# Mutating a minibinder against ureidoglycolate lyase

The target is ureidoglycolate lyase from Alphaproteobacteria.

Target sequence: MKRLKIEPIEAEAFAPFGQLLPRLPPGAGRQELIEELQNDRASARPRLSIATTEPKALPLTAVKMERHVHSSQAFAPLDCAGYLVMVAPHGENGGPELEKIRAFHVPGDTGINYKAATWHHPLTPLERIGRFAILTFVDGTSGDEEWADLPEPVLIEE

Starting binder: RRRRSSSSAADSERDQRIIAALREILSGGDGDRQIQIGEQFLEAVAEYGNPSLTRQLEQILADFKAEQAARRARQ

Predicted structure:
Amino acid sequence: MKRLKIEPIEAEAFAPFGQLLPRLPPGAGRQELIEELQNDRASARPRLSIATTEPKALPLTAVKMERHVHSSQAFAPLDCAGYLVMVAPHGENGGPELEKIRAFHVPGDTGINYKAATWHHPLTPLERIGRFAILTFVDGTSGDEEWADLPEPVLIEE
Amino acid sequence: RRRRSSSSAADSERDQRIIAALREILSGGDGDRQIQIGEQFLEAVAEYGNPSLTRQLEQILADFKAEQAARRARQ
């Protein structure tokens, strides 16, 4: 069984997977994602939704990962204590590379944007119920979503 | 023919790794905490859609809970 210690998220470490959306102070302007939002299908439309998600406790067992092949996916916390982000680069066969899986703790005032095709664990608030605004792109089909089983269970620990 | 079941050897190896992972979790210390981790493990592994494996894991966890309850009753 592979064991991962959760680590504080950092923009440089996350950069292969996407962008952080940090809390900006008043007067700091805005962070633009115009070039970072990806919608690779002509038939897909923007989907903005609000999710209310039950928390999970650490240690947590993960057995699979997902990706959205043609779409970026942005998560903006509306009310969240913090959340788990687990990501992996592509291995030789295109699946998640087990030896390079990373598990991050993201503060509840910080959002993320996943690049299209990024292997990730489903949204997982910690400590208490999390609420998120989620922006992605959908065409009414399941053709954008892929799941991969991990070759072995991964235990994510404090 | 008989060869069709040879794919169950590969499934059996994966299943044994999953069973070993649960036993490792349950050996890790505080019984109540390990039960909580073990229950989350079963929930995650049920997503593989293998009812026979799921039943085996459920039995392992049930036996651990019973052993823990018996130990507490002797205190």

All structures and changes in binding described here come from computation, and none has been measured.

## Helix 1 and the target's N-terminus

The first mutant, E24Q/I25M, has lower predicted affinity than the starting design. On binder helix 1, E24 forms a salt bridge with target R3, and I25 rests against target M1. Glutamine removes the charge, and methionine replaces a branched side chain with a more flexible one. Either could be costly, but the mutant cannot be placed reliably on the target, and the two effects are not separated. The starting design remains the incumbent, the best so far and the base for the next mutant.

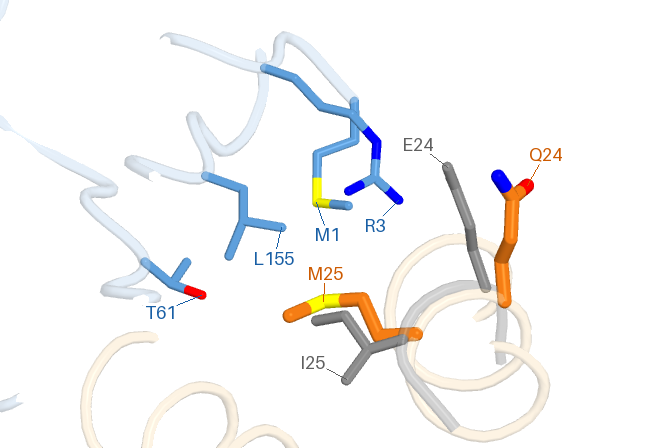
E24Q/I25M laid onto the earlier pose, with old side chains in gray, new ones in orange, and target M1, R3, T61 and L155 in blue. These views use one predicted model apiece and draw its polar contacts as dashes; a bond that most other predictions lack is treated as absent in the text.

A21S/Q36R raises predicted affinity. On helix 1, S21 lies against target M1 just as alanine does. On helix 2, Q36 has no consistent partner, whereas the longer arginine donates a hydrogen bond to the backbone of target L58. That bond is a plausible source of the gain, although the serine may also contribute. Both mutations pass into the new incumbent.

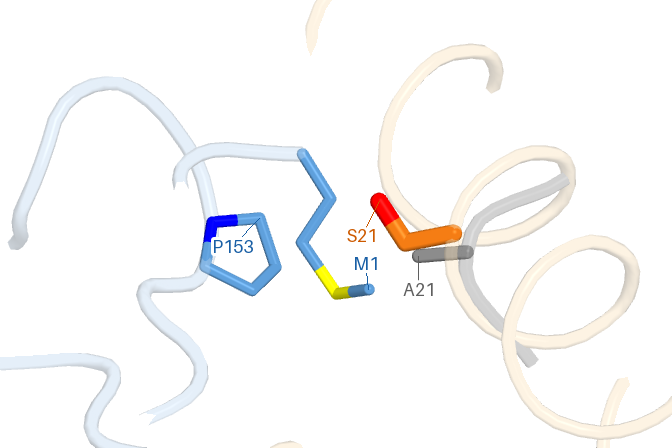
A21S beside target M1 and P153.

## Helix 2 along target residues 56 to 64

With A44Y/E47H, predicted affinity is far lower. In the incumbent, binder A44 sits against target V63, and binder E47 pairs with target K64. Tyrosine adds a large ring at a close contact, while histidine gives up the negative charge that suits lysine. No dependable binding geometry emerges, and the pair is discarded.

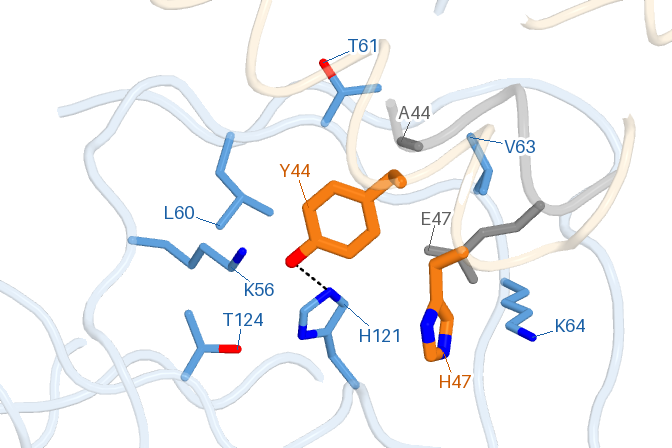
A44Y/E47H with nearby target residues, including T61, V63 and K64.

A44M, made alone, also lowers predicted affinity sharply. Methionine is hydrophobic and might seem a fair partner for target V63, yet the alanine's contact gives way to an uncertain complex. The likely problem is size: a methyl group lets the helix lie close to the target, and a longer chain may hold it away.

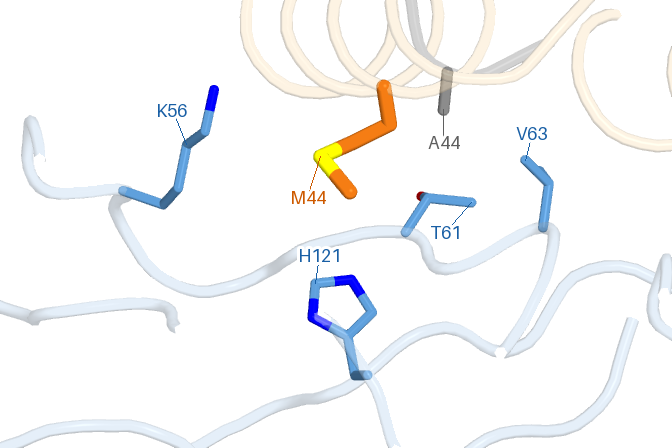
A44M among target K56, T61, V63 and H121.

Q40Y gives a much lower predicted affinity than the incumbent. Binder Q40 lies across target L60 and T61 and hydrogen-bonds to the T61 backbone. A rigid aromatic ring probably cannot fit that space while offering a polar group to the same backbone, though the mutant's placement is too doubtful to confirm this.

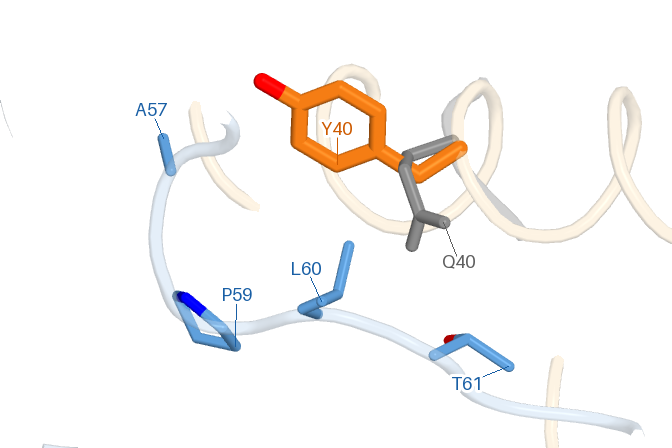
Q40Y superimposed on the earlier pose, near target A57, P59, L60 and T61.

Predicted affinity falls steeply with A44R. The compact contact between alanine and target V63 is replaced by no well-defined arrangement. Arginine is both long and charged, a poor match for a tight nonpolar site. Since uncharged methionine also fares badly, bulk is the simpler shared explanation.

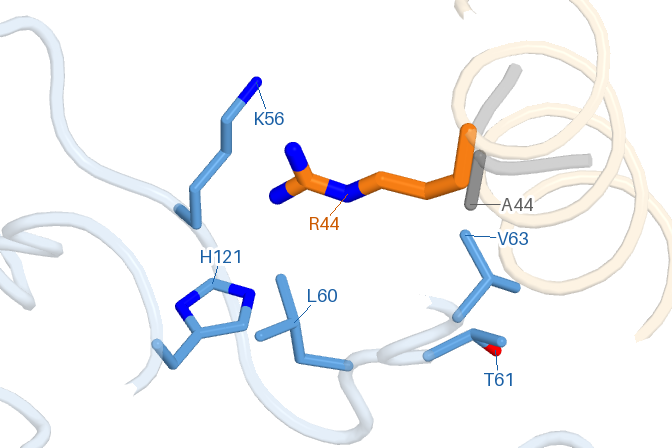
A44R with target K56, L60, T61, V63 and H121.

The double mutant Q40I/F41I is far lower in predicted affinity. Isoleucine has no polar group to replace the hydrogen bond from binder Q40 to target T61, and it lacks the broad ring that binder F41 sets against target T61 and P153. Adjacent β-branched residues may also suit the helix less well. The binding mode is unresolved, and neither mutation can be blamed alone.

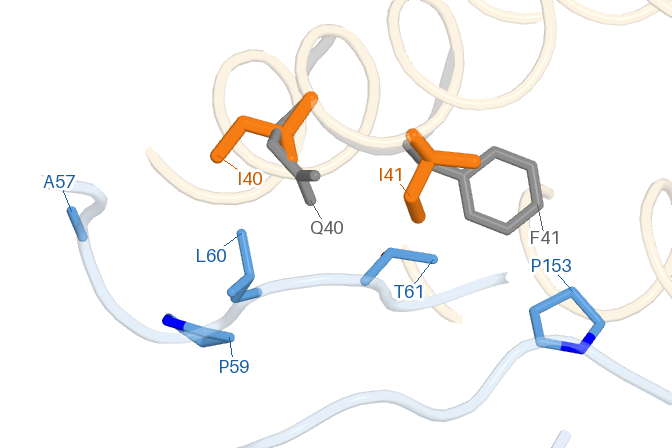
Q40I/F41I laid onto the earlier pose, with target A57, P59, L60, T61 and P153.

I37W brings a large drop in predicted affinity. Binder I37 makes a nonpolar contact with target P59, while the tryptophan mutant has no trustworthy position on the target. Aromatic rings often stack well on proline, but here the indole may simply need more room than is available.

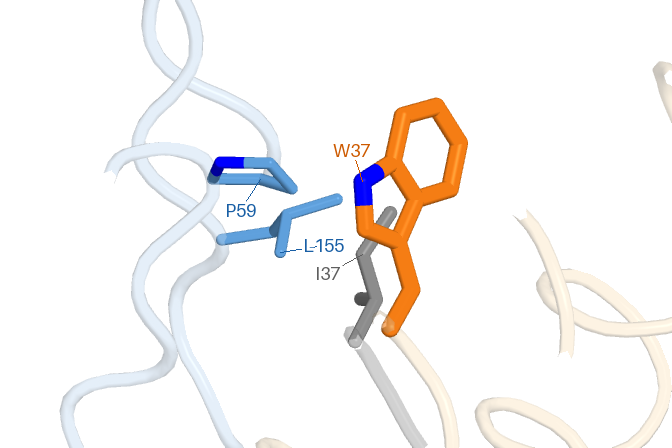
I37W next to target P59 and L155.

For R36Q/A44I, predicted affinity is again much lower. Restoring glutamine removes the arginine that bonds to the backbone of target L58, and isoleucine enlarges the side chain facing target V63. The resulting complex is too uncertain to read. Because the starting design docks with Q36, and other enlargements of A44 do poorly, isoleucine is the likelier cause, though this mutant does not isolate it.

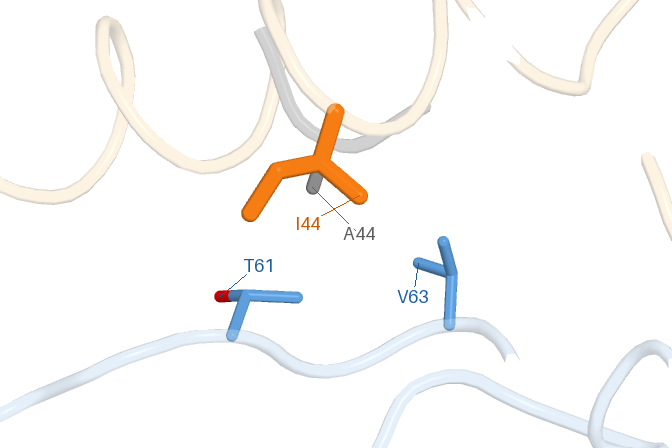
A44I overlaid on the earlier pose, facing target T61 and V63.

A44Y by itself leaves predicted affinity far below the incumbent's. Binder E47 is retained this time, yet replacing the alanine against target V63 still yields no credible docking. Tyrosine is therefore enough for a large loss without E47H. Flexible, charged, branched and aromatic replacements all point to little spare room at binder position 44, and the incumbent keeps its alanine.

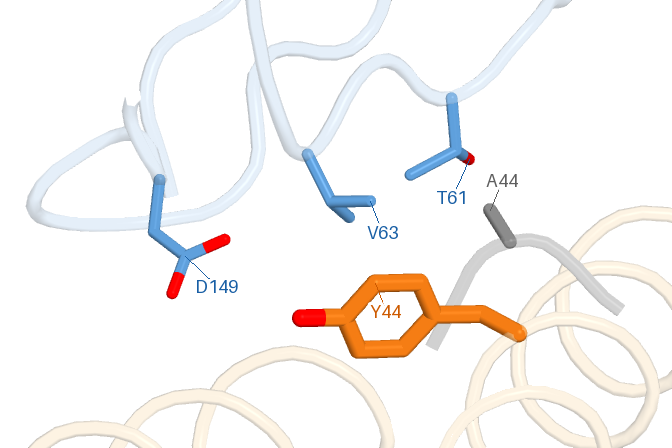
A44Y near target T61, V63 and D149.

## The rim of the interface

I18T/R36E leaves predicted affinity essentially unchanged. On helix 1, threonine keeps the contact that I18 makes with target P153. On helix 2, glutamate loses the hydrogen bond to target L58 and finds no lasting partner. Elsewhere, binder E24 and Y48 gain hydrogen bonds to the backbones of target M1 and L150, respectively, and binder E47 settles against target K64. These gains may offset the loss, or the R36 bond may matter little. Neither mutation is kept.

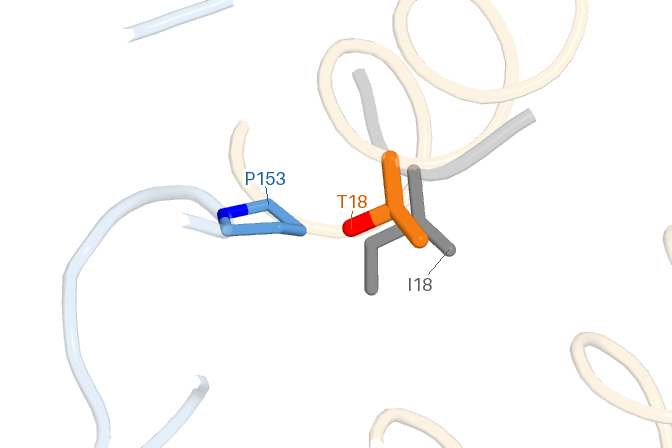
I18T beside target P153.

Predicted affinity is higher with G28E. Binder G28, on helix 1, has no side chain and no stable contact, whereas glutamate reaches target R3 and forms a salt bridge. Binder E47 also gains packing against target K64. The benefit plausibly comes from adding a complementary charge at an unused position, and glutamate generally favors a helix more than glycine does. The incumbent is now A21S/G28E/Q36R.

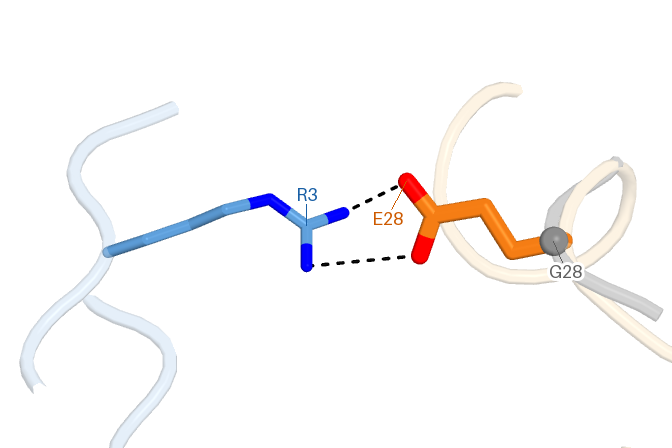
G28E with target R3.

R14Y lowers predicted affinity. Binder R14, on helix 1, lies against target D149 and forms a salt bridge with it. The mutant adopts a different pose, in which tyrosine contacts target R45 and P46 and hydrogen-bonds to the P46 backbone. These new contacts apparently do not repay the loss, suggesting that the charge pair helps position the binder. R14 stays.

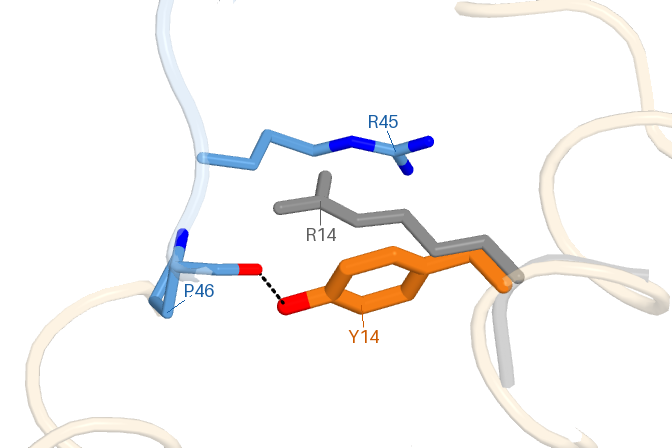
R14Y near target R45 and P46, with the old binder laid onto the new pose.

## Helix 2 and the target surface around T61, P153 and E157

V45I makes no appreciable difference to predicted affinity. Binder V45 only grazes target V63, and isoleucine brushes target V63 and P153 just as lightly. The salt bridge between binder E43 and target K56 is lost as well. Position 45 seems to tolerate an extra carbon without profiting from it, so the incumbent stands.

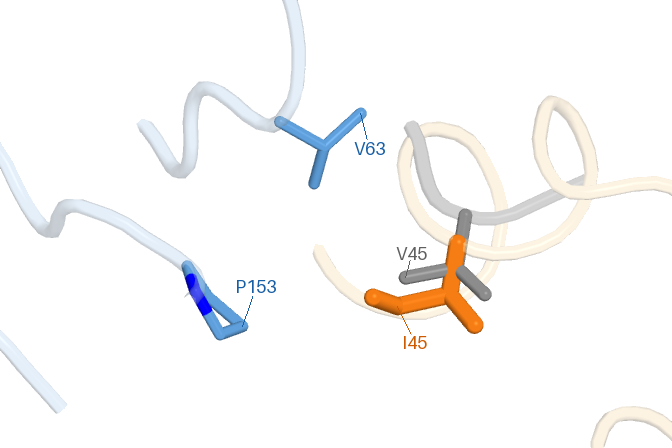
V45I alongside target V63 and P153.

F41L comes out lower in predicted affinity. Phenylalanine spans target T61 and P153, but leucine retains only P153. Binder R33 gains a salt bridge with target E157, while binder E43 loses its bridge to target K64's neighbor on this face, K56, and binder D11 comes close to the like-charged target D149. With several contacts changing, the cause is not certain, but the flat ring probably covers this patch better than a smaller aliphatic group. F41 is retained.

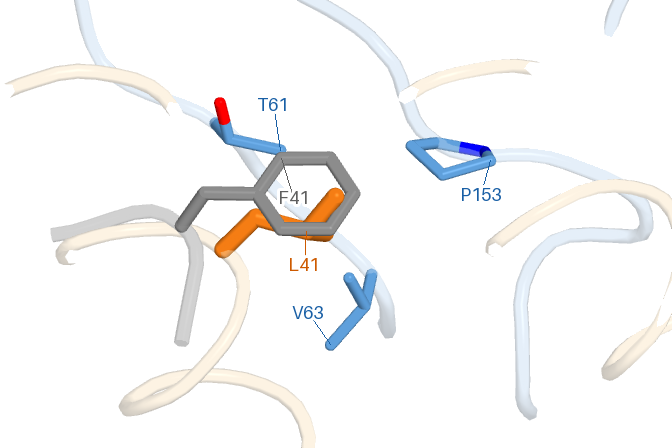
F41L with target T61, V63 and P153.

Q40S has higher predicted affinity and becomes the incumbent. Glutamine contacts target L60 and T61 and bonds to the T61 backbone; serine still touches L60 and hydrogen-bonds to T61 with a much shorter reach. The pose shifts, bringing binder I18 against target V63, binder I37 against target L155, and binder R33 into a salt bridge with target E157. A small polar residue may let both helices seat better, which would also fit the poor results of the mutants carrying tyrosine or isoleucine here.

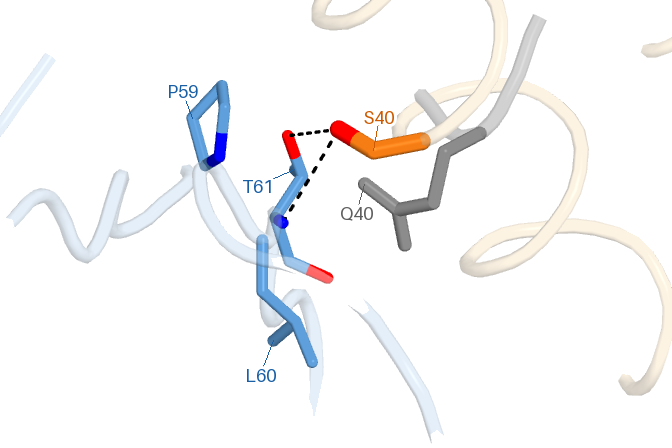
Q40S beside target P59, L60 and T61.

R33F sends predicted affinity far lower. Binder R33, on helix 2, pairs with target E157, and phenylalanine offers that carboxylate neither a positive charge nor a hydrogen-bond donor. Losing the pair is a reasonable explanation, but perhaps not the whole one, because earlier incumbents dock without it and this mutant has no convincing placement. The mutation is dropped.

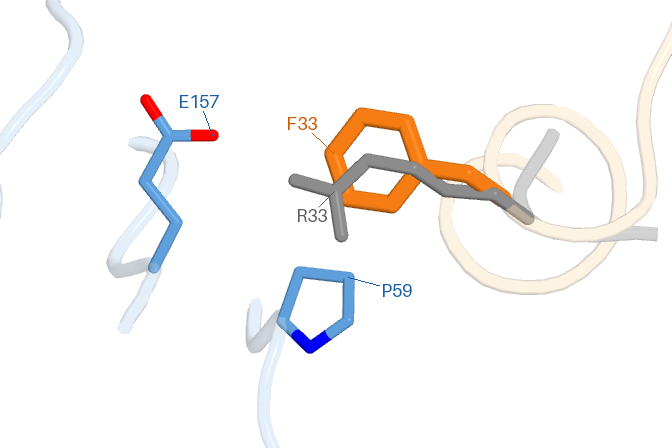
R33F near target P59 and E157.

## The whole interface

The best design overall is A21S/G28E/Q36R/Q40S. Its predicted affinity is far higher than that of the start, and its interface is modelled with confidence.

Final binder: RRRRSSSSAADSERDQRIIASLREILSEGDGDRQIRIGESFLEAVAEYGNPSLTRQLEQILADFKAEQAARRARQ

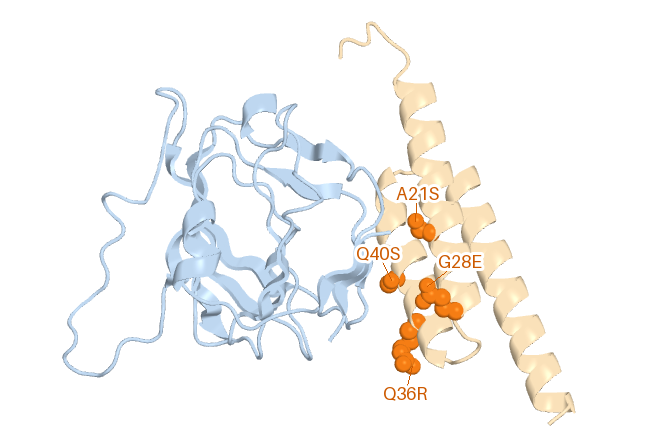
The final complex, with the target in pale blue, the binder in pale orange, and the side chains that differ from the start as orange spheres.

The predictions favor a binder whose helix 2 lies close along target P59 to V63. That calls for alanine at binder position 44 and a small hydrogen-bonding residue, serine, at 40. Around them, binder I37 covers target P59 and L155, the ring of binder F41 meets target M1, T61 and P153, and binder Y48 touches target V63 while hydrogen-bonding to target D149. From helix 1, I18, S21 and I25 extend the packing over target V63, P153 and M1.

At the rim, the predictions favor complementary charges: binder R14 and R33 opposite target D149 and E157, and binder E28, E43 and E47 opposite target R3, K56 and K64. Binder positions 18, 36 and 45 appear more forgiving, at least for the substitutions tried. The changes to avoid are enlarging A44, putting bulky aromatics at 37 or 40, trading the F41 ring for a smaller aliphatic chain, and replacing the salt-bridging arginines with aromatic residues.